The target is a TNT domain-containing protein from Nocardiopsaceae.

Target sequence: MPTFRAAALTALALISSASPVLAAEAVPSPPLAPVTPLVPEAGCPALDPPPTEEDRDRYLCGDRRLGPRELPADGPVGELVEGYDRLGGLTPVEFLDRWATEDGWDYPEHDGFVVEDGKPVQELRKLPEGWMLDRFGSPWGTFLAPAGASYAERALPPDSLNTWPDGPEHNYNCYEVVRPVTALVGPIAPHFEQPGGGEQLLVPAEQVPEAGGEGYVPVNDLLEWRYLEQRSTSECLFPEEFAA

Starting minibinder: MKKIKLLEVINVFQSYGLFILAVRGLLDDGEEIEEAIINIMAKKIEDGYTVKAYVLDENGNYESLPVSMELAEQALEYLKIVYGIKLPENITVS

Here is the predicted structure of the unmutated complex.
């Protein structure tokens, strides 16, 4: 309920020498409105409307595009973001000026694979049962990685670390291959001020009998058709404890 | 049959012309109104955007919800204001 009760509460109390009582001689003053800065913090974008106090608590510069205000230091994801510099030495405004466009993020060519001689470096690889994959992202997306790669190796923008409501912390998902499937695999090019260099995997629709058409199969379909099963984040991050 | 009223955008995922907004909204099925987290998927296509909506059921599966043109316009206006996208001339809802 966003309605602010402006009703004045006048409470008078007498303080007696025998016991403390609530003393209130207040003529109520209207509460001061929360002050939202009109000038952005140094290096931050000038958002319109300005970010709320809640946005500033949750996101860097109060800007959802820049990811969580603080990166996790502990817990399952903390290991993967150790040493991650989300802005690569740029200010928030410089980062956004470089990478944000009227069509969203300026995503790399060739699905983000390293390019050599004008061609993406990639190969089809059969993924065996028991292989562990992870993803910072919605299951409606298509990109997967070998479990445990650092965040910087994935060359992802920082907002992929935002926690989805009712979803896992920092949007981190762990999957196990439970039915062999062939994926297009290759090294990730530098992007979003990150070095890349990890592996990414995409499952082409033609490699999956249940899929129709072209393009890549979303993770949600791989789950539905029982090529993947979701696992706890610990199974991706501490596999020796669960491998047995 | 369910009508969706958008209350607040909580999060946005984007990848290669796909935007998925996690929103808090009201679902009205004509008998009762309930609050839910709804995923609105806006995908860029040649002539504009397609907009679909989903709610996550108790088993972790997405259930489709009908999208009004008003809801689709609200979602895209949010993306324009916050993410700087160019509003499309055409919006296809389902």
């Amino acid at each position: 309920m966003p309605t602010f009760r402006a009703a004045a509460l006048t409470a008078l109390a007498l303080i007696s020498s025998a016991s403390p009582v609530l003393a209130a001689e207040a003529v109520p003053s209207p509460p001061l409105a929360p002050v939202t800065p009109l000038v952005p913090e140094a290096g931050c974008p000038a958002l319109d409307p300005p970010p709320t106090e809640e946005d500033r608590d949750r996101y860097l510069c109060g800007d959802r595009r820049l990811g969580p205000r603080e990166l996790p230091a502990d817990g399952p994801v903390g290991e993967l973001v150790e040493g991650y510099d989300r802005l690569g030495g740029l200010t928030p405004v410089e980062f956004l000026d470089r990478w944000a466009t009227e069509d969203g993020w300026d995503y790399p060519e060739h699905d983000g694979f390293v390019v050599e001689d004008g061609k993406p470096v990639q190969e089809l690889r059969k993924l065996p049962e028991g292989w562990m994959l992870d993803r910072f992202g919605s299951p409606w997306g298509t990109f997967l990685a070998p479990a445990g790669a650092s965040y910087a190796e994935r060359a992802l923008p920082p907002d992929s670390l935002n926690t989805w409501p009712d979803g896992p912390e920092h949007n981190y998902n762990c999957y196990e291959v439970v039915r062999p499937v062939t994926a297009l695999v290759g090294p990730i090019a530098p992007h979003f001020e990150q070095p890349g260099g990890g592996e990414q995997l995409l499952v082409p629709a033609e490699q999956v009998p249940e899929a129709g058409g072209e393009g890549y199969v979303p993770v949600n379909d791989l789950l539905e058709w029982r090529y993947l099963e979701q696992r706890s984040t610990s199974e991706c991050l501490f596999p020796e404890e669960f491998a047995a | 049959m369910k009508k969706i009223k958008l209350l607040e955008v909580i999060n946005v995922f984007q990848s290669y012309g796909l935007f998925i907004l996690a929103v808090r909204g009201l679902l009205d099925d004509g008998e009762e109104i309930e609050e839910a987290i709804i995923n609105i998927m806006a995908k860029k296509i040649e002539d504009g955007y397609t907009v679909k909506a989903y709610v996550l059921d108790e088993n972790g599966n997405y259930e489709s919800l009908p999208v009004s043109m008003e809801l689709a316009e609200q979602a895209l206006e949010y993306l324009k204001i916050v993410y700087g996208i160019k509003l499309p001339e055409n919006i296809t809802v389902s």

Every structure and binding effect described here is computed, not measured.

What does V82Q do to a binder helix position that only grazes the target's R65?

Predicted binding is weaker, so the starting design remains the baseline, the best variant so far. The mutant cannot be placed reliably on the target, which leaves the cause unclear.

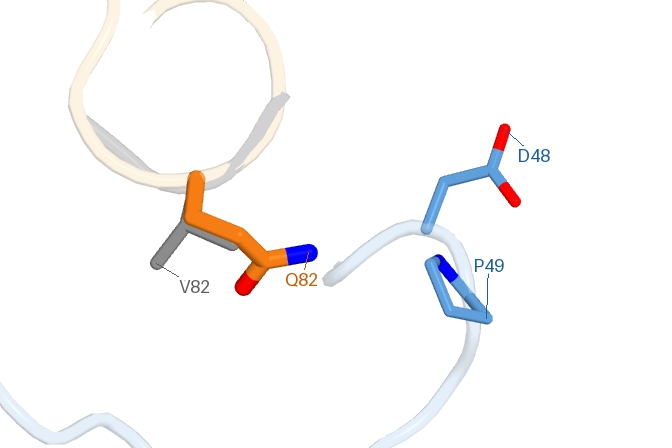
V82Q, with the old side chain in gray, the new one in orange and target residues D48 and P49 in blue. The close-ups each come from a single predicted structure, whose polar contacts are dashed; a bond that most other predictions lack is treated as absent in the text.

What if I10N, L21R and Y62F come together? On the binder's strands, I10 packs against target P165 and hydrogen-bonds through its backbone to R64, L21 brushes target W164, and Y62 rests on target W140.

This step makes predicted binding far weaker and is dropped. No dependable pose emerges, and no single mutation can be blamed.

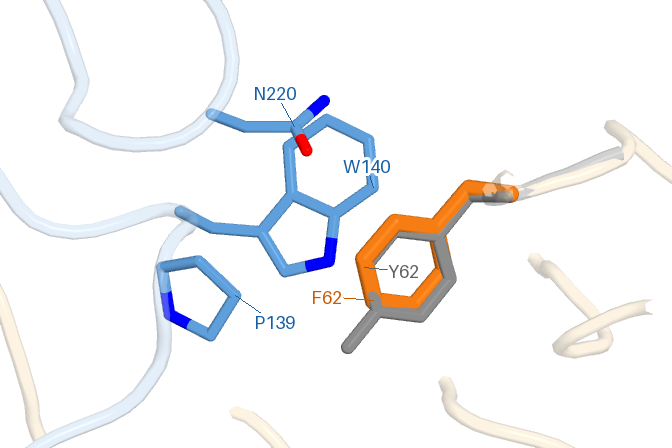
Y62F, overlaid on the baseline's pose, near target P139, W140 and N220.

How does F13D fare, replacing a ring on the binder's first strand that lies against target G137, S138 and W164?

Predicted binding is far stronger, and this becomes the baseline. D13 still touches S138 and W164 but now hydrogen-bonds to the backbone and side chain of S138. The binder shifts, adding hydrogen bonds from its Y16 to the target's G112 backbone and from its N39 to target W140. A small hydrogen-bond acceptor seems to suit this polar spot better than a ring.

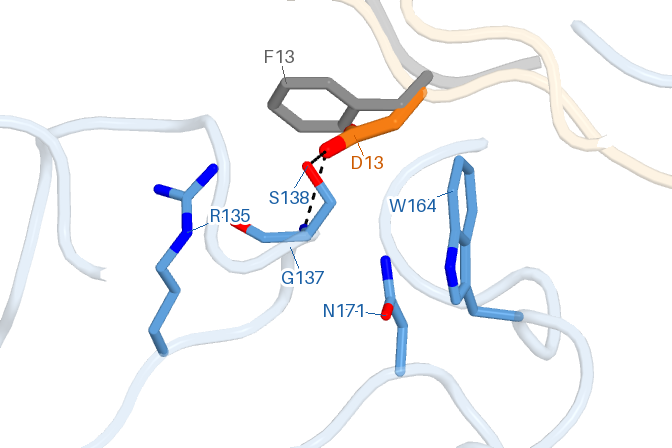
F13D among target R135, G137, S138, W164 and N171.

What happens when D13L swaps that aspartate, bonded to target S138, for leucine?

The result is far weaker predicted binding, so D13 stays. In a shifted pose, leucine touches only target W164. Its side chain, like phenylalanine's, cannot form the aspartate's hydrogen bonds, which suggests that polarity matters here.

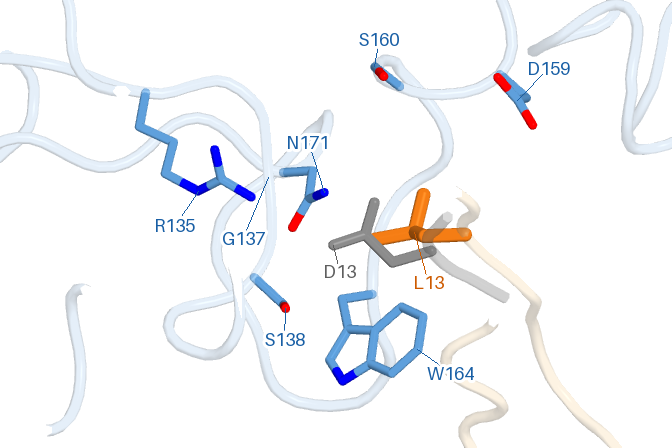
D13L with nearby target residues, including R135, S138, W164 and N171.

Does I10L matter, given that the isoleucine touches target P165 and bonds through its backbone to R64?

Yes, predicted binding is stronger, and L10 joins the baseline. It keeps both contacts and also reaches target W164, which may explain the gain. The pose moves too: binder D13 trades its hydrogen bond with the target's S138 side chain for one with N171, binder Y16 bonds to the backbone of target P108 instead of D111, and binder N39 loses its bond to W140.

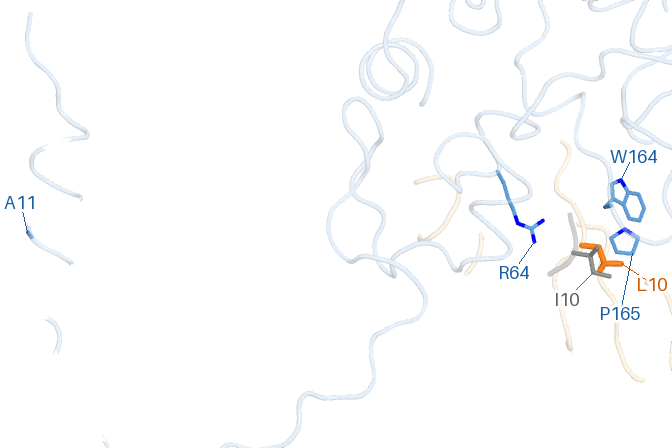
I10L beside target A11, R64, W164 and P165.

What about Y16H? This binder loop tyrosine packs against target Y107, P108, D111 and F143 and hydrogen-bonds to the backbones of P108 and G112.

Histidine gives weaker predicted binding and is not kept. The binder shifts, and H16 touches only Y107, probably because the shorter ring cannot reach as far as tyrosine and its hydroxyl.

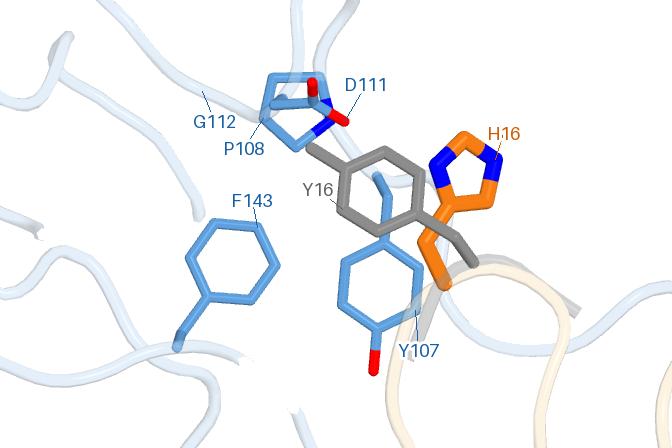
Y16H with target Y107, P108, D111, G112 and F143.

What follows from K44N, where a lysine on the binder's third strand forms a salt bridge with target D103?

Predicted binding becomes far weaker, and K44 is retained. Asparagine finds no lasting partner on the target, and the pose changes. Short and neutral, it likely has no way to replace the charge pairing.

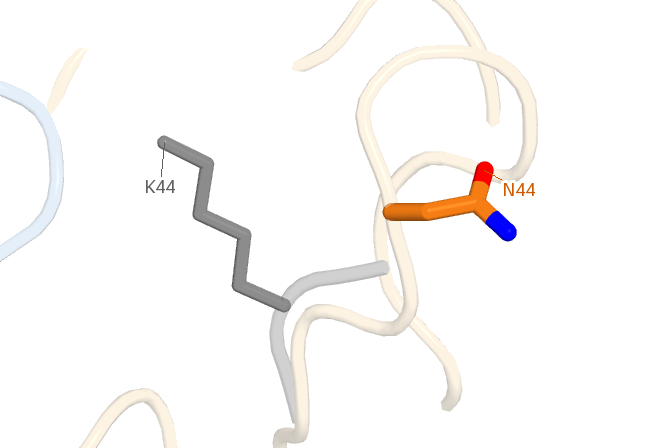
K44N, with the old binder overlaid on the new pose and no target residue near enough to draw.

How do the strand mutations S15E, I20T and N39D fare together? Binder S15 bonds through its backbone to target Y107, I20 lies against target S138 and W140, and N39 only skims W140.

Predicted binding is stronger, and all three enter the baseline. In the adjusted pose, E15 forms a salt bridge with target R135, hydrogen-bonds to T142 and packs against G141 and F143. T20 keeps isoleucine's partners, D39 hydrogen-bonds to W140, and binder L18 also meets that ring. The new polar pairings plausibly help, though this step cannot separate the mutations' contributions.

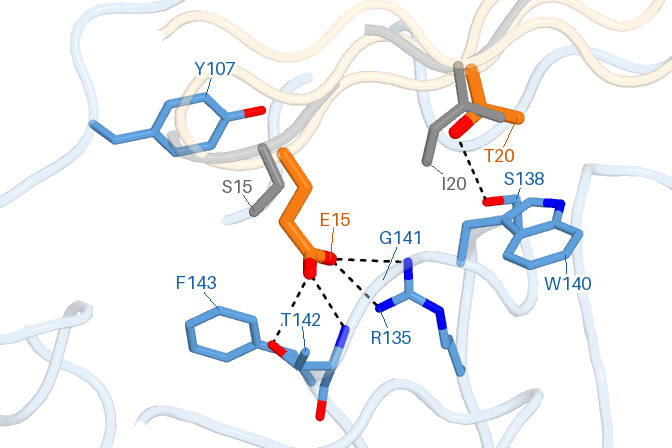
S15E and I20T with target residues including R135, S138, W140, T142 and F143.

What does L10V do, shortening a side chain that rests on target W164?

It leaves predicted binding about the same, so the baseline keeps L10. Valine preserves the W164 contact and the backbone bond to target R64, so leucine's extra length appears unnecessary.

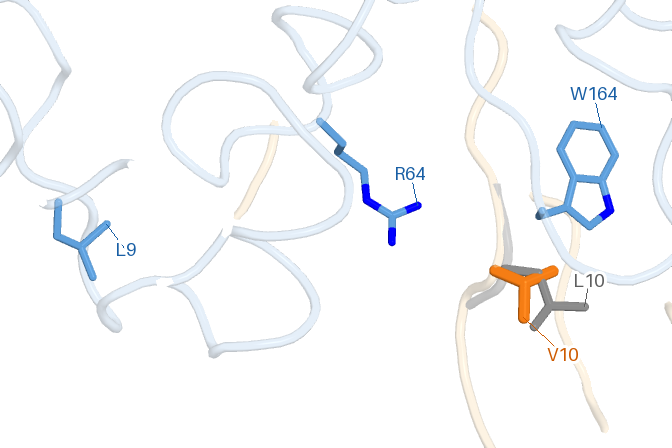
L10V near target L9, R64 and W164.

What comes of combining Q14E, R24E and I37L on the binder's strands? Q14 packs against target W105, hydrogen-bonds to its backbone and uses its own backbone to bond with Y107. R24 grazes target L9, and I37 contacts target A6.

Far weaker predicted binding rules this step out, and no trustworthy pose is available. Glutamate lacks glutamine's hydrogen-bond donor, which could matter at W105, but either of the other mutations could also be responsible.

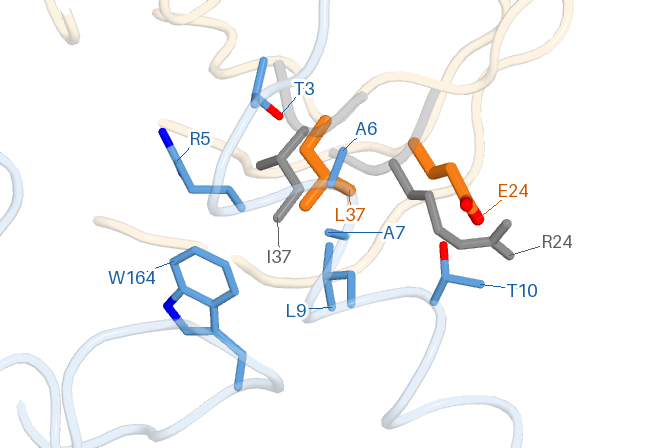
I37L and R24E, overlaid on the baseline's pose, near target residues including A6, L9 and W164.

Does reversing a charge with K86D change anything? This binder loop lysine lies against target E102, and their backbones share a hydrogen bond.

Predicted binding hardly changes, and K86 stays. Aspartate makes the same contacts, suggesting that the backbone matters more here than the charge.

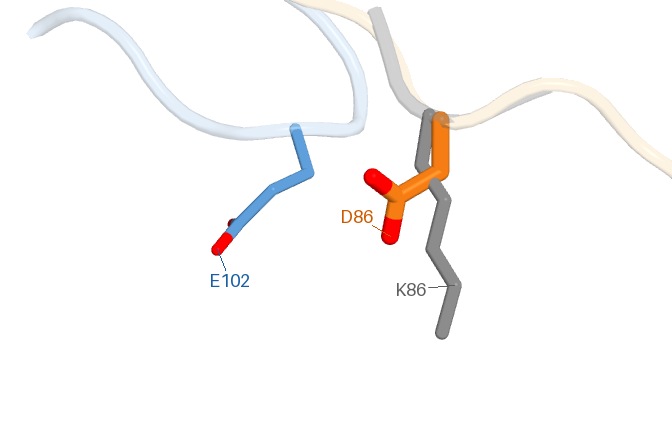
K86D next to target E102.

How about Y62W, enlarging a ring on the binder's fifth strand that touches target W140 and N220?

The two variants are about level in predicted binding, so Y62 remains. Tryptophan still lies against W140 and now hydrogen-bonds to N220. Either ring seems able to cover this patch.

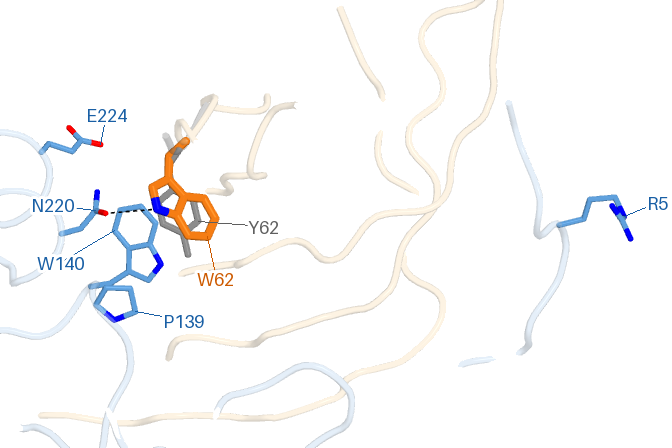
Y62W with target R5, P139, W140, N220 and E224.

What if L10D puts a charge where leucine meets target W164?

Predicted binding is essentially unchanged, and the baseline stands. Aspartate keeps the backbone bond to target R64 and touches W164 and P165. Leucine, valine and aspartate all reach W164, unlike the original isoleucine, so that contact may count for more than hydrophobicity.

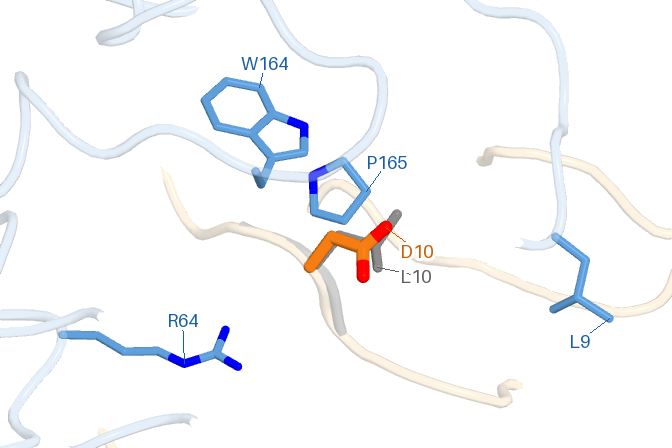
L10D beside target L9, R64, W164 and P165.

What is the effect of E35D, at a position on the binder's third strand that just brushes target T10?

There is no appreciable change in predicted binding, and E35 is kept. The pose shifts and aspartate grazes target A6 instead, so neither acid appears to contribute much.

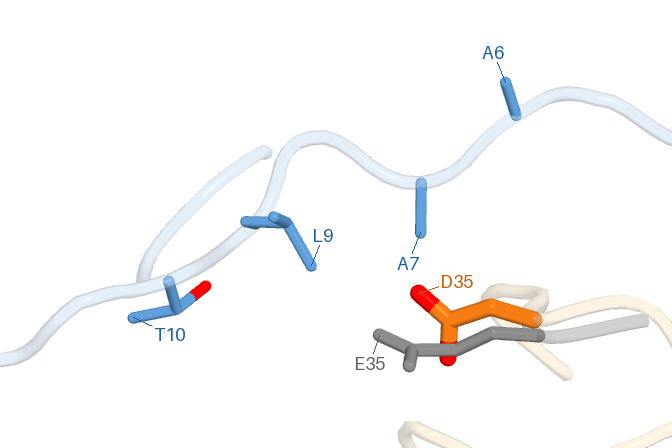
E35D near target A6, A7, L9 and T10.

How does M41L fare on the same strand, where methionine leans on target W140?

Predicted binding stays much the same, and the baseline retains M41. Leucine still contacts W140 in a shifted pose, presumably offering a similar nonpolar surface.

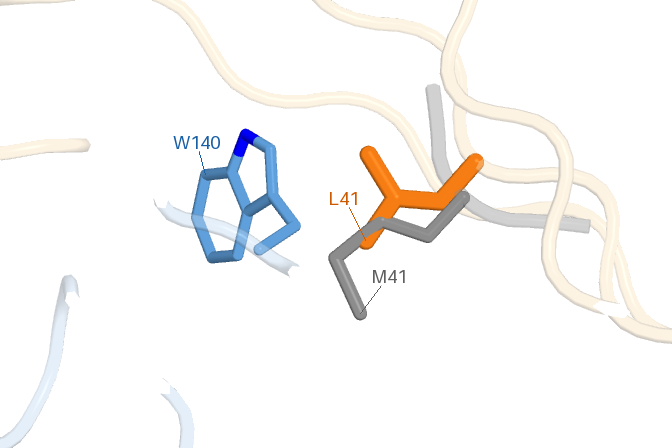
M41L against target W140.

Which design comes out best overall?

It is the one carrying I10L, F13D, S15E, I20T and N39D, with far stronger predicted binding than the start and a confidently modelled interface.

Its sequence: MKKIKLLEVLNVDQEYGLFTLAVRGLLDDGEEIEEAIIDIMAKKIEDGYTVKAYVLDENGNYESLPVSMELAEQALEYLKIVYGIKLPENITVS

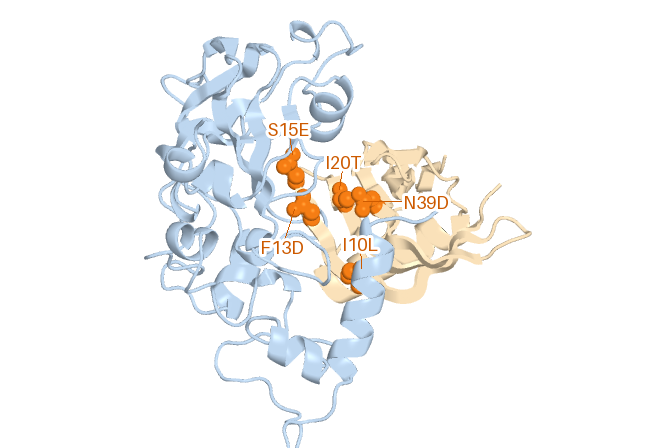
The final complex, with the target in pale blue, the binder in pale orange and side chains that differ from the start as orange spheres.

So what does this target want from a binder?

The predictions favor a polar first strand. Aspartate at binder position 13, bonding to target S138 and N171, has the clearest support. Beside it, Q14 engages target W105 and Y107, and E15 pairs with target R135, although neither position is varied alone. The predictions also favor tyrosine at binder position 16, reaching the target backbone around P108 and G112, and lysine at 44, opposite target D103.

Target W140 is covered by binder L18, T20, M41, Y54 and Y62 and hydrogen-bonded by D39, and leucine at 41 or tryptophan at 62 serves about as well. Binder positions 10 and 86 make backbone hydrogen bonds and tolerate quite different side chains, though leucine beats isoleucine at 10.

The binder choices to avoid are phenylalanine or leucine at 13, histidine at 16, asparagine at 44 and glutamine at 82, along with the combinations I10N/L21R/Y62F and Q14E/R24E/I37L.